Tuning a minibinder against Csm2

The target was Csm2, a Cms protein of bacterial CRISPR systems, with this sequence: MLDKKHELYKCDSLNMNEINSWILEGPNLALINSVNNFGEYLSKDLKNVKVVKKRKERTQDESITTSQIRQIFAKMKSIEAKGGFLERKEGEVKENKNAKIEFLMLKPLMAYAKKRHDTVGMMRLVERLDWAIDAVISADDLSERQKRFKNFCKLFEAILAYHRAHGGK

The starting design was a helical minibinder: ESEPLDPPTIIDILEGVLEKLGDEDAEKIIELIADGDEDEAVEVLVKASDLSEEEARRIVKQFFKFLPEDRED

Modelled complex:
């Protein structure tokens, strides 16, 4: 019989290639299904995980709650509300130079959320969001980066929506 | 002693400092902070700014110290 914790600790949905595809090209039906599965993983599947600590098996809640990531989501929404990497100034569309710093600050915020909420769910969520941030920042120009930022926002919102849909708090 | 500043306030302070730097230095400091490399982040910040080591370390430490005491203990 396979170790149940080992199977749930592995997360095959929304892998790095799928994250890159979503960020670079946007959602499609296959990717939406992967996000749906990931939302279930973060909520339902991780609710009662058996973990081994110091040769003893224990049952733990390794799922996430939206409050655990709320500050990071709010920061993203603030950046989005300002127009992302773009701003309109005197009828012109220009780069919002501060937005790059604000967006990159999501990384240390996520690192500390992972440390504070030491669960499999938080680890896997931060992992995917880190891949997504890297894909946004690696864009060759402002127009591409802005497109990828919009896809990042859609991704983050979709993950949380499916987490809730599967009974997550 | 246990009641931290509001998370947006601490984050805004660090962002304000980083926004005054060149992009390369700011990105390096952010990456070092995300990796938990406090001493290296402080070193780069001091080199890139007019802050003393004490001021730079206090800003970086305040960020780390505040986050472990999240608003919803």
């Amino acid at each position: 019989m396979l170790d149940k914790k080992h199977e749930l600790y592995k997360c095959d949905s929304l892998n790095m290639n799928e994250i890159n595809s979503w960020i670079l090209e946007g959602p499609n039906l296959a990717l939406i299904n992967s996000v749906n599965n990931f939302g279930e993983y973060l909520s339902k599947d991780l609710k009662n995980v058996k973990v081994v600590k110091k040769r003893k098996e224990r049952t733990q809640d390794e799922s996430i709650t939206t409050s655990q990531i709320r500050q990071i989501f709010a920061k993203m929404k603030s950046i989005e509300a300002k127009g992302g990497f773009l701003e309109r100034k005197e009828g012109e569309v220009k780069e919002n130079k501060n937005a790059k710093i604000e967006f990159l600050m999501l990384k240390p915020l996520m690192a500390y959320a992972k440390k504070r909420h030491d669960t499999v769910g938080m680890m896997r969520l931060v992992e995917r969001l880190d891949w997504a941030i890297d894909a946004v920042i690696s864009a060759d120009d402002l127009s591409e980066r802005q497109k990828r930022f919009k896809n990042f926002c859609k991704l983050f919102e979709a993950i949380l929506a499916y987490h809730r849909a599967h009974g997550g708090k | 002693e246990s009641e931290p500043l509001d998370p947006p306030t601490i984050i805004d302070i660090l962002e304000g400092v980083l926004e005054k730097l060149g992009d390369e230095d700011a990105e390096k400091i952010i990456e070092l902070i995300a990796d938990g490399d406090e001493d290296e982040a402080v070193e780069v910040l001091v080199k890139a700014s007019d802050l003393s080591e004490e001021e730079a370390r206090r800003i970086v430490k305040q960020f780390f110290k505040f986050l472990p005491e999240d608003r919803e203990d």

Every structure and outcome here was computed, and no binding was measured.

The binder lay against a helical face of the target. From its first helix, I11, L14 and L18 touched target L109, M105 and I101, respectively, while E15 formed a salt bridge with target K75. From the second, I30 nestled among target I101, L104, M105 and P108, and E27 paired with target K100. From the fourth, F63, F64 and L67 gathered around target Y112. All mutations below are in the binder.

The E15K/E72S variant was predicted to bind less strongly than the starting design, and was set aside. It could not be placed reliably on the target. Binder E72 had made no steady contact, so suspicion fell on putting lysine beside target K75, though the paired change could not prove it.

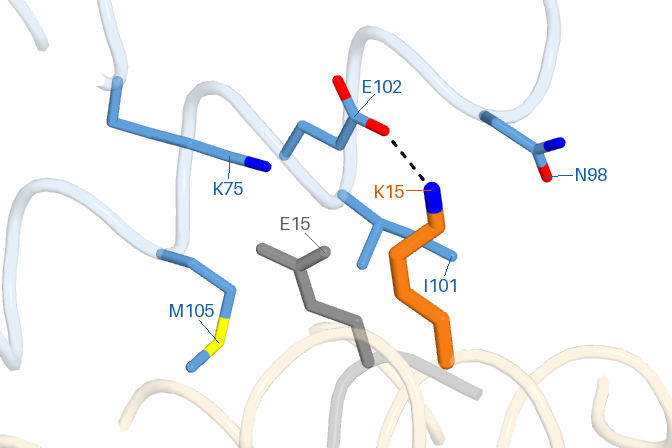
E15K near target K75, E102 and M105, with the old side chain gray, the new one orange and target residues blue, as in all the close-ups. Only one of the repeated predictions is pictured each time, with dashes for its possible hydrogen bonds; a bond that most other predictions lack is treated as absent in the text.

The I11D/E69Y variant was a drop, predicted to bind worse and lacking a dependable pose. Binder I11 had rested on target L109, whereas E69 had no regular partner. Burying aspartate against leucine would strip water from a charge without compensation, a plausible but unisolated cause.

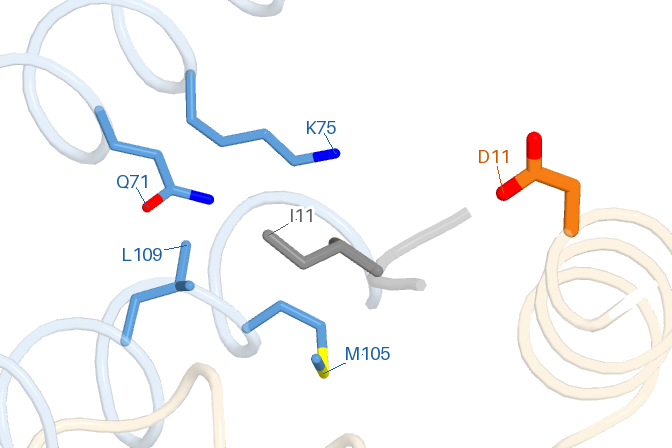
I11D laid onto the earlier design's pose, near target Q71, M105 and L109.

With E15K/E19S/R71F, recognition of the target was expected to deteriorate, and the starting design stayed. Again the placement was uncertain. The mutations removed the acid that paired with target K75 and shortened binder E19, which had lain against target N98 and I101; binder R71 had no steady contact to lose.

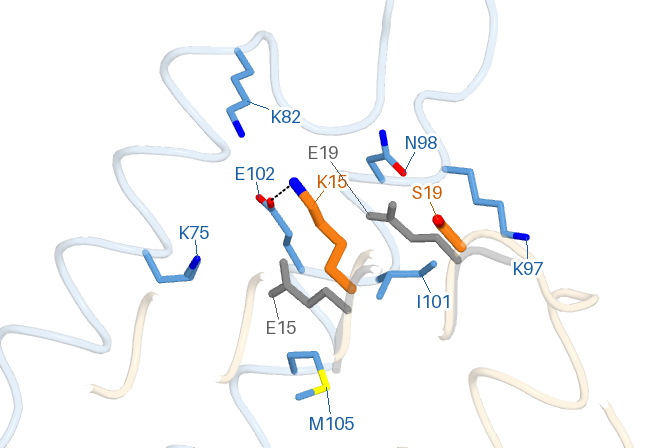
E15K and E19S near target K75, N98, I101 and E102.

The I33L/D70E/R71M variant was predicted to bind more strongly, and became the best design so far. Binder I33 had only grazed target P108 and Y112; leucine settled on P108 and made a backbone hydrogen bond to Y112. Binder M71 now lay against target Q71 and A113, a use for methionine's flexible, nonpolar chain. Binder position 70 traded a faint touch on target H117 for one on R116, and binder P68 loosened from R116. Better packing may explain the gain, but the credit was shared.

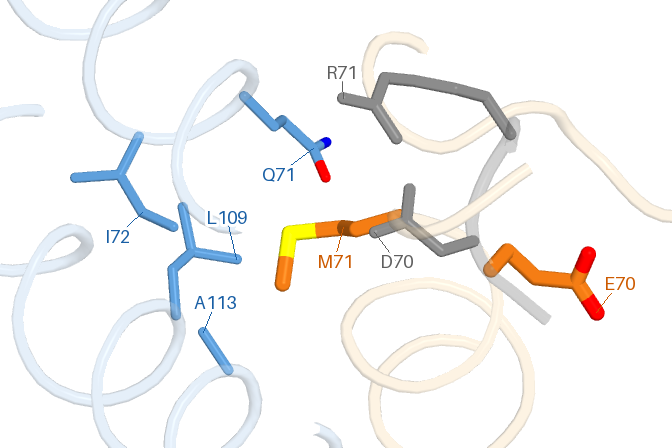
R71M and D70E near target Q71, L109 and A113, with the old binder laid onto the new pose.

The L33W variant was discarded, with binding predicted to be far worse. Where leucine had fitted against target P108, tryptophan gave no trustworthy pose. Its rigid double ring was probably too large for the space.

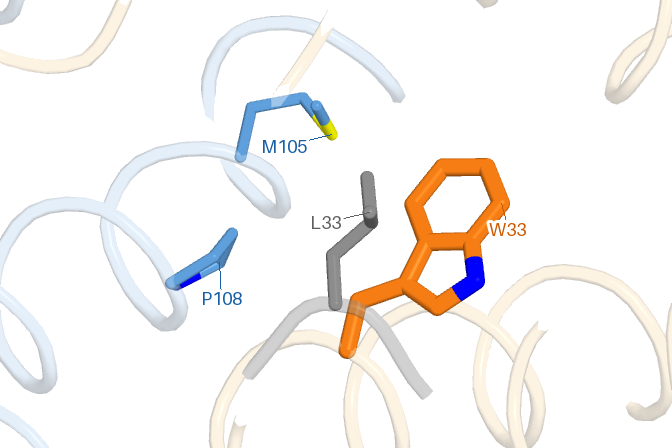
L33W beside target M105 and P108.

With F63V, recognition was expected to deteriorate sharply, so phenylalanine stayed. Its ring had spanned target M105, P108 and Y112, and the valine variant found no convincing position. Valine is also hydrophobic, but presumably too short to cover that patch.

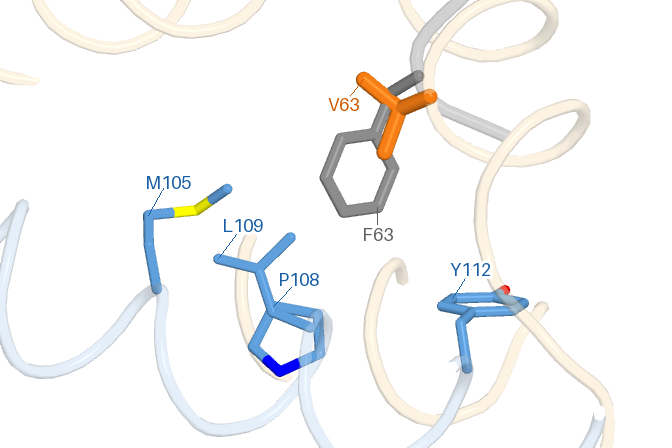
F63V laid onto the earlier design's pose, near target M105, P108, L109 and Y112.

The E72I variant was expected to bind about as strongly as the best design so far, and was not adopted. The loop glutamate had merely brushed target R116, and isoleucine found no steady partner, so little changed at the interface.

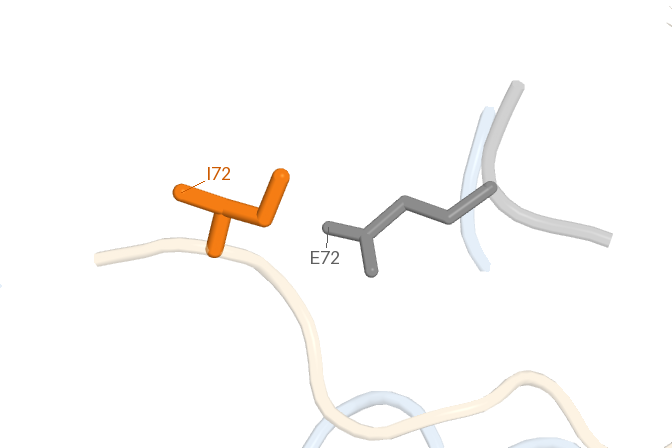
E72I, with the old binder laid onto the new pose and no target residue close enough to draw.

The L33V variant was another drop, modelled as binding worse and without a reliable pose. Valine is shorter than leucine and branches next to the backbone, so it may have failed to reach target P108.

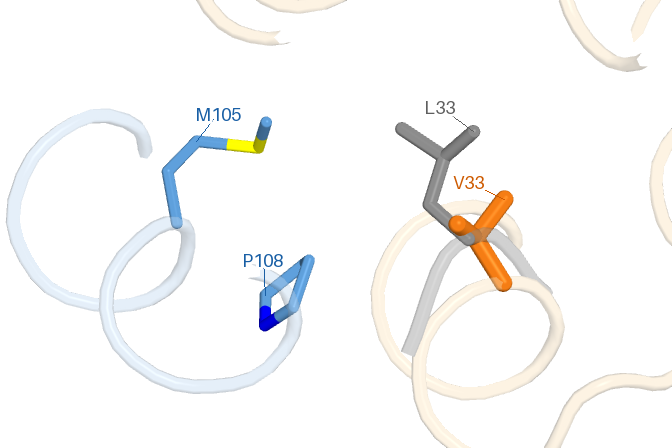
L33V beside target M105 and P108.

With L33I, recognition was predicted to deteriorate, and leucine was retained. This restored the starting residue while keeping binder E70 and M71, and in that setting the pose became uncertain. Leucine therefore seemed to matter in its own right. Isoleucine is the same size but branches earlier, suggesting that the site by target P108 selected for shape as well as bulk.

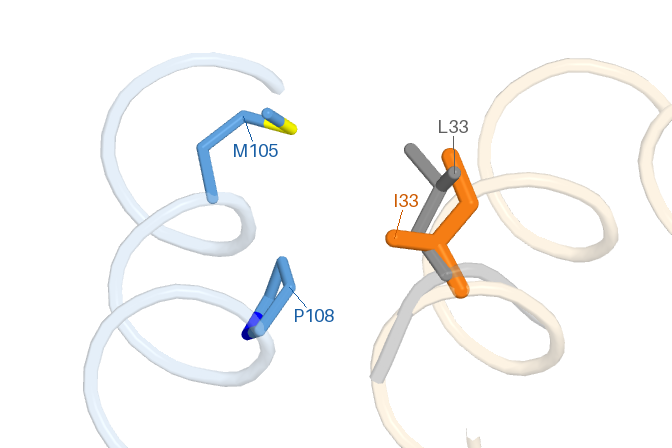
L33I beside target M105 and P108.

The E27R variant was computed to bind about as strongly, and was not carried forward. A salt bridge with target K100 gave way to two neighboring positive charges, at no apparent cost. That bridge may have been worth little, as is common where water screens the charges.

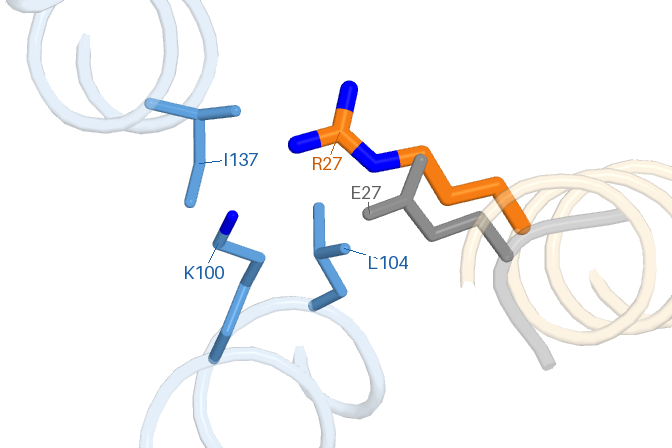
E27R near target K100, L104 and I137.

The P68A variant was a keeper, predicted to bind better. A light touch on target R116 became an equally light one on Y112, while binder F64 lost its contact with Y112. These contacts did not explain the gain. Alanine may simply have suited the fourth helix better, since proline lacks the backbone hydrogen that helices use for bonding.

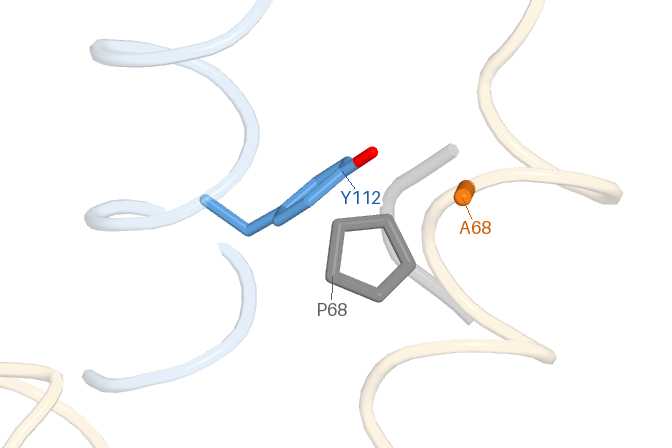
P68A near target Y112, with the old binder laid onto the new pose.

With E15K alone, recognition was expected to deteriorate greatly, and the mutation was rejected. Lysine still touched target I101 and E102, but lost the contact with M105 and the salt bridge to K75. It gained a bridge to target E102, and binder E31 gained one to target K107 while also nearing the like charge of target D134. The new bridges evidently did not replace the old interactions, which fitted both earlier losses involving E15K.

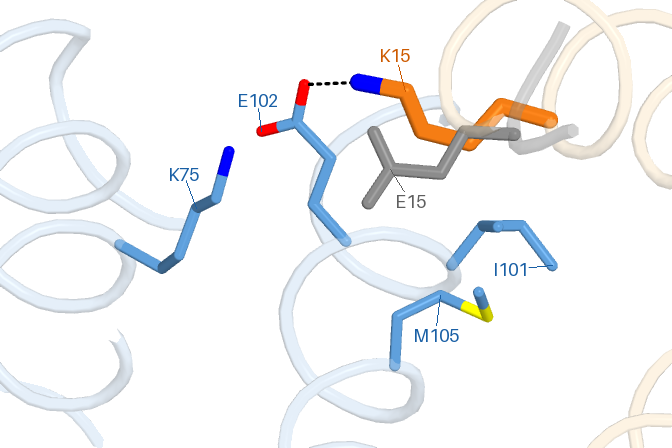
E15K among target K75, I101, E102 and M105.

The D23E/E72K variant was predicted to bind much more strongly, and became the best design so far. Binder D23 had no steady contact, whereas glutamate, one carbon longer, formed a salt bridge with target K100. Binder K72 only skimmed target R116, as E72 had, and binder F64 returned to target Y112. The new bridge was an attractive explanation, but neither mutation was tried alone.

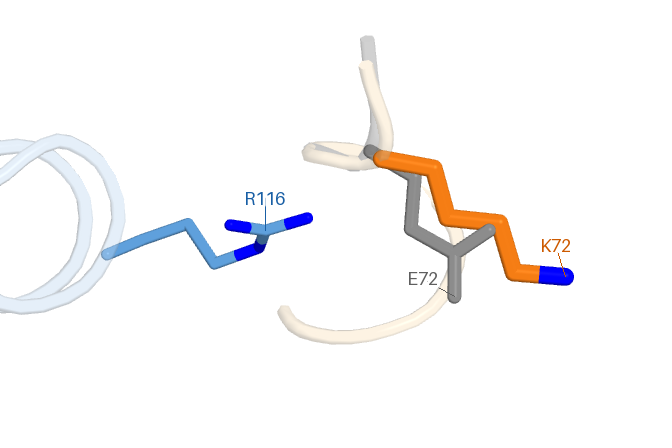
E72K near target R116.

The A26I variant was dropped, with far worse predicted binding. Alanine had sat lightly against target I101; isoleucine instead met target K107 and P108 as the whole binder shifted. Binder L14 and L18 picked up hydrophobic contacts, but E15 lost its bridge to target K75. The larger side chain seemed to have pushed the binder out of its preferred position.

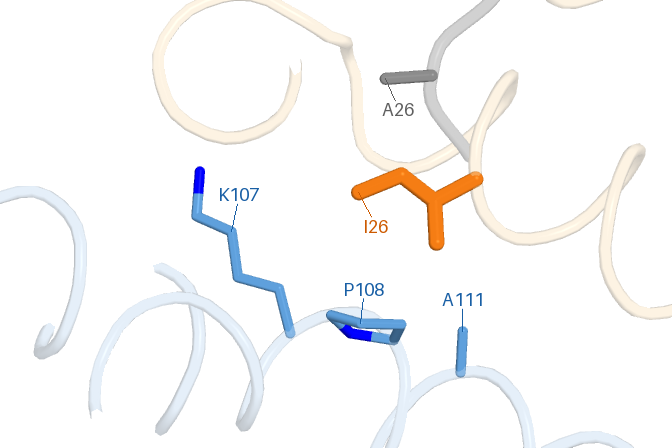
A26I near target K107, P108 and A111, with the old binder laid onto the new pose.

With E27I, recognition was predicted to improve, and the mutation was kept. Isoleucine gave up the bridge to target K100 but stayed against target L104, a natural partner for a nonpolar side chain. As with E27R, the acid appeared dispensable, and binder E23 was now there to pair with K100.

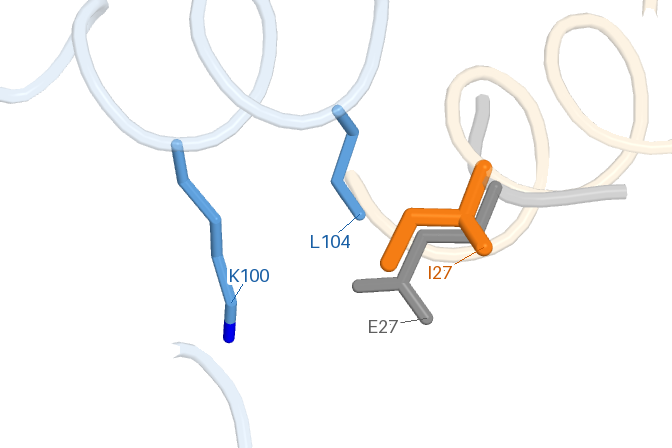
E27I beside target K100 and L104.

That variant was the best overall, with a confidently modelled interface and far better predicted binding than the start. It carried D23E/E27I/I33L/P68A/D70E/R71M/E72K: ESEPLDPPTIIDILEGVLEKLGEEDAIKIIELLADGDEDEAVEVLVKASDLSEEEARRIVKQFFKFLAEEMKD

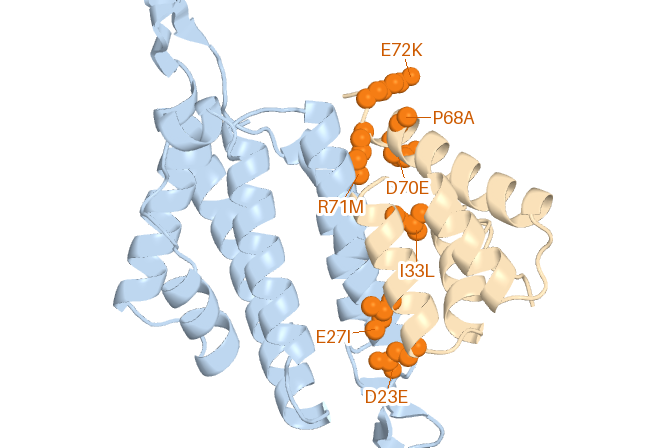
The final complex, with the target pale blue, the binder pale orange and side chains that differ from the start as orange spheres.

The predictions favored well-fitted hydrophobic cover over target I101, L104, M105, P108, L109 and Y112. On the binder, that meant leucine at 33, a large ring at 63, isoleucine at 27 and a small residue at 26, supported by L18, I30, F64 and L67, which were never varied. Alanine was preferred to proline at 68.

Around that patch, the predictions favored an acid at binder position 15, facing target K75. Binder E23 facing target K100, M71 against target Q71 and A113, E70 hydrogen-bonding to target Q71, and K72 with its backbone hydrogen bond to target R116 all belonged to the favored design, though each arrived with other mutations. The changes to avoid, by these predictions, were lysine at 15, isoleucine at 26, valine at 63, tryptophan or an early-branching side chain at 33, and possibly a charge at 11.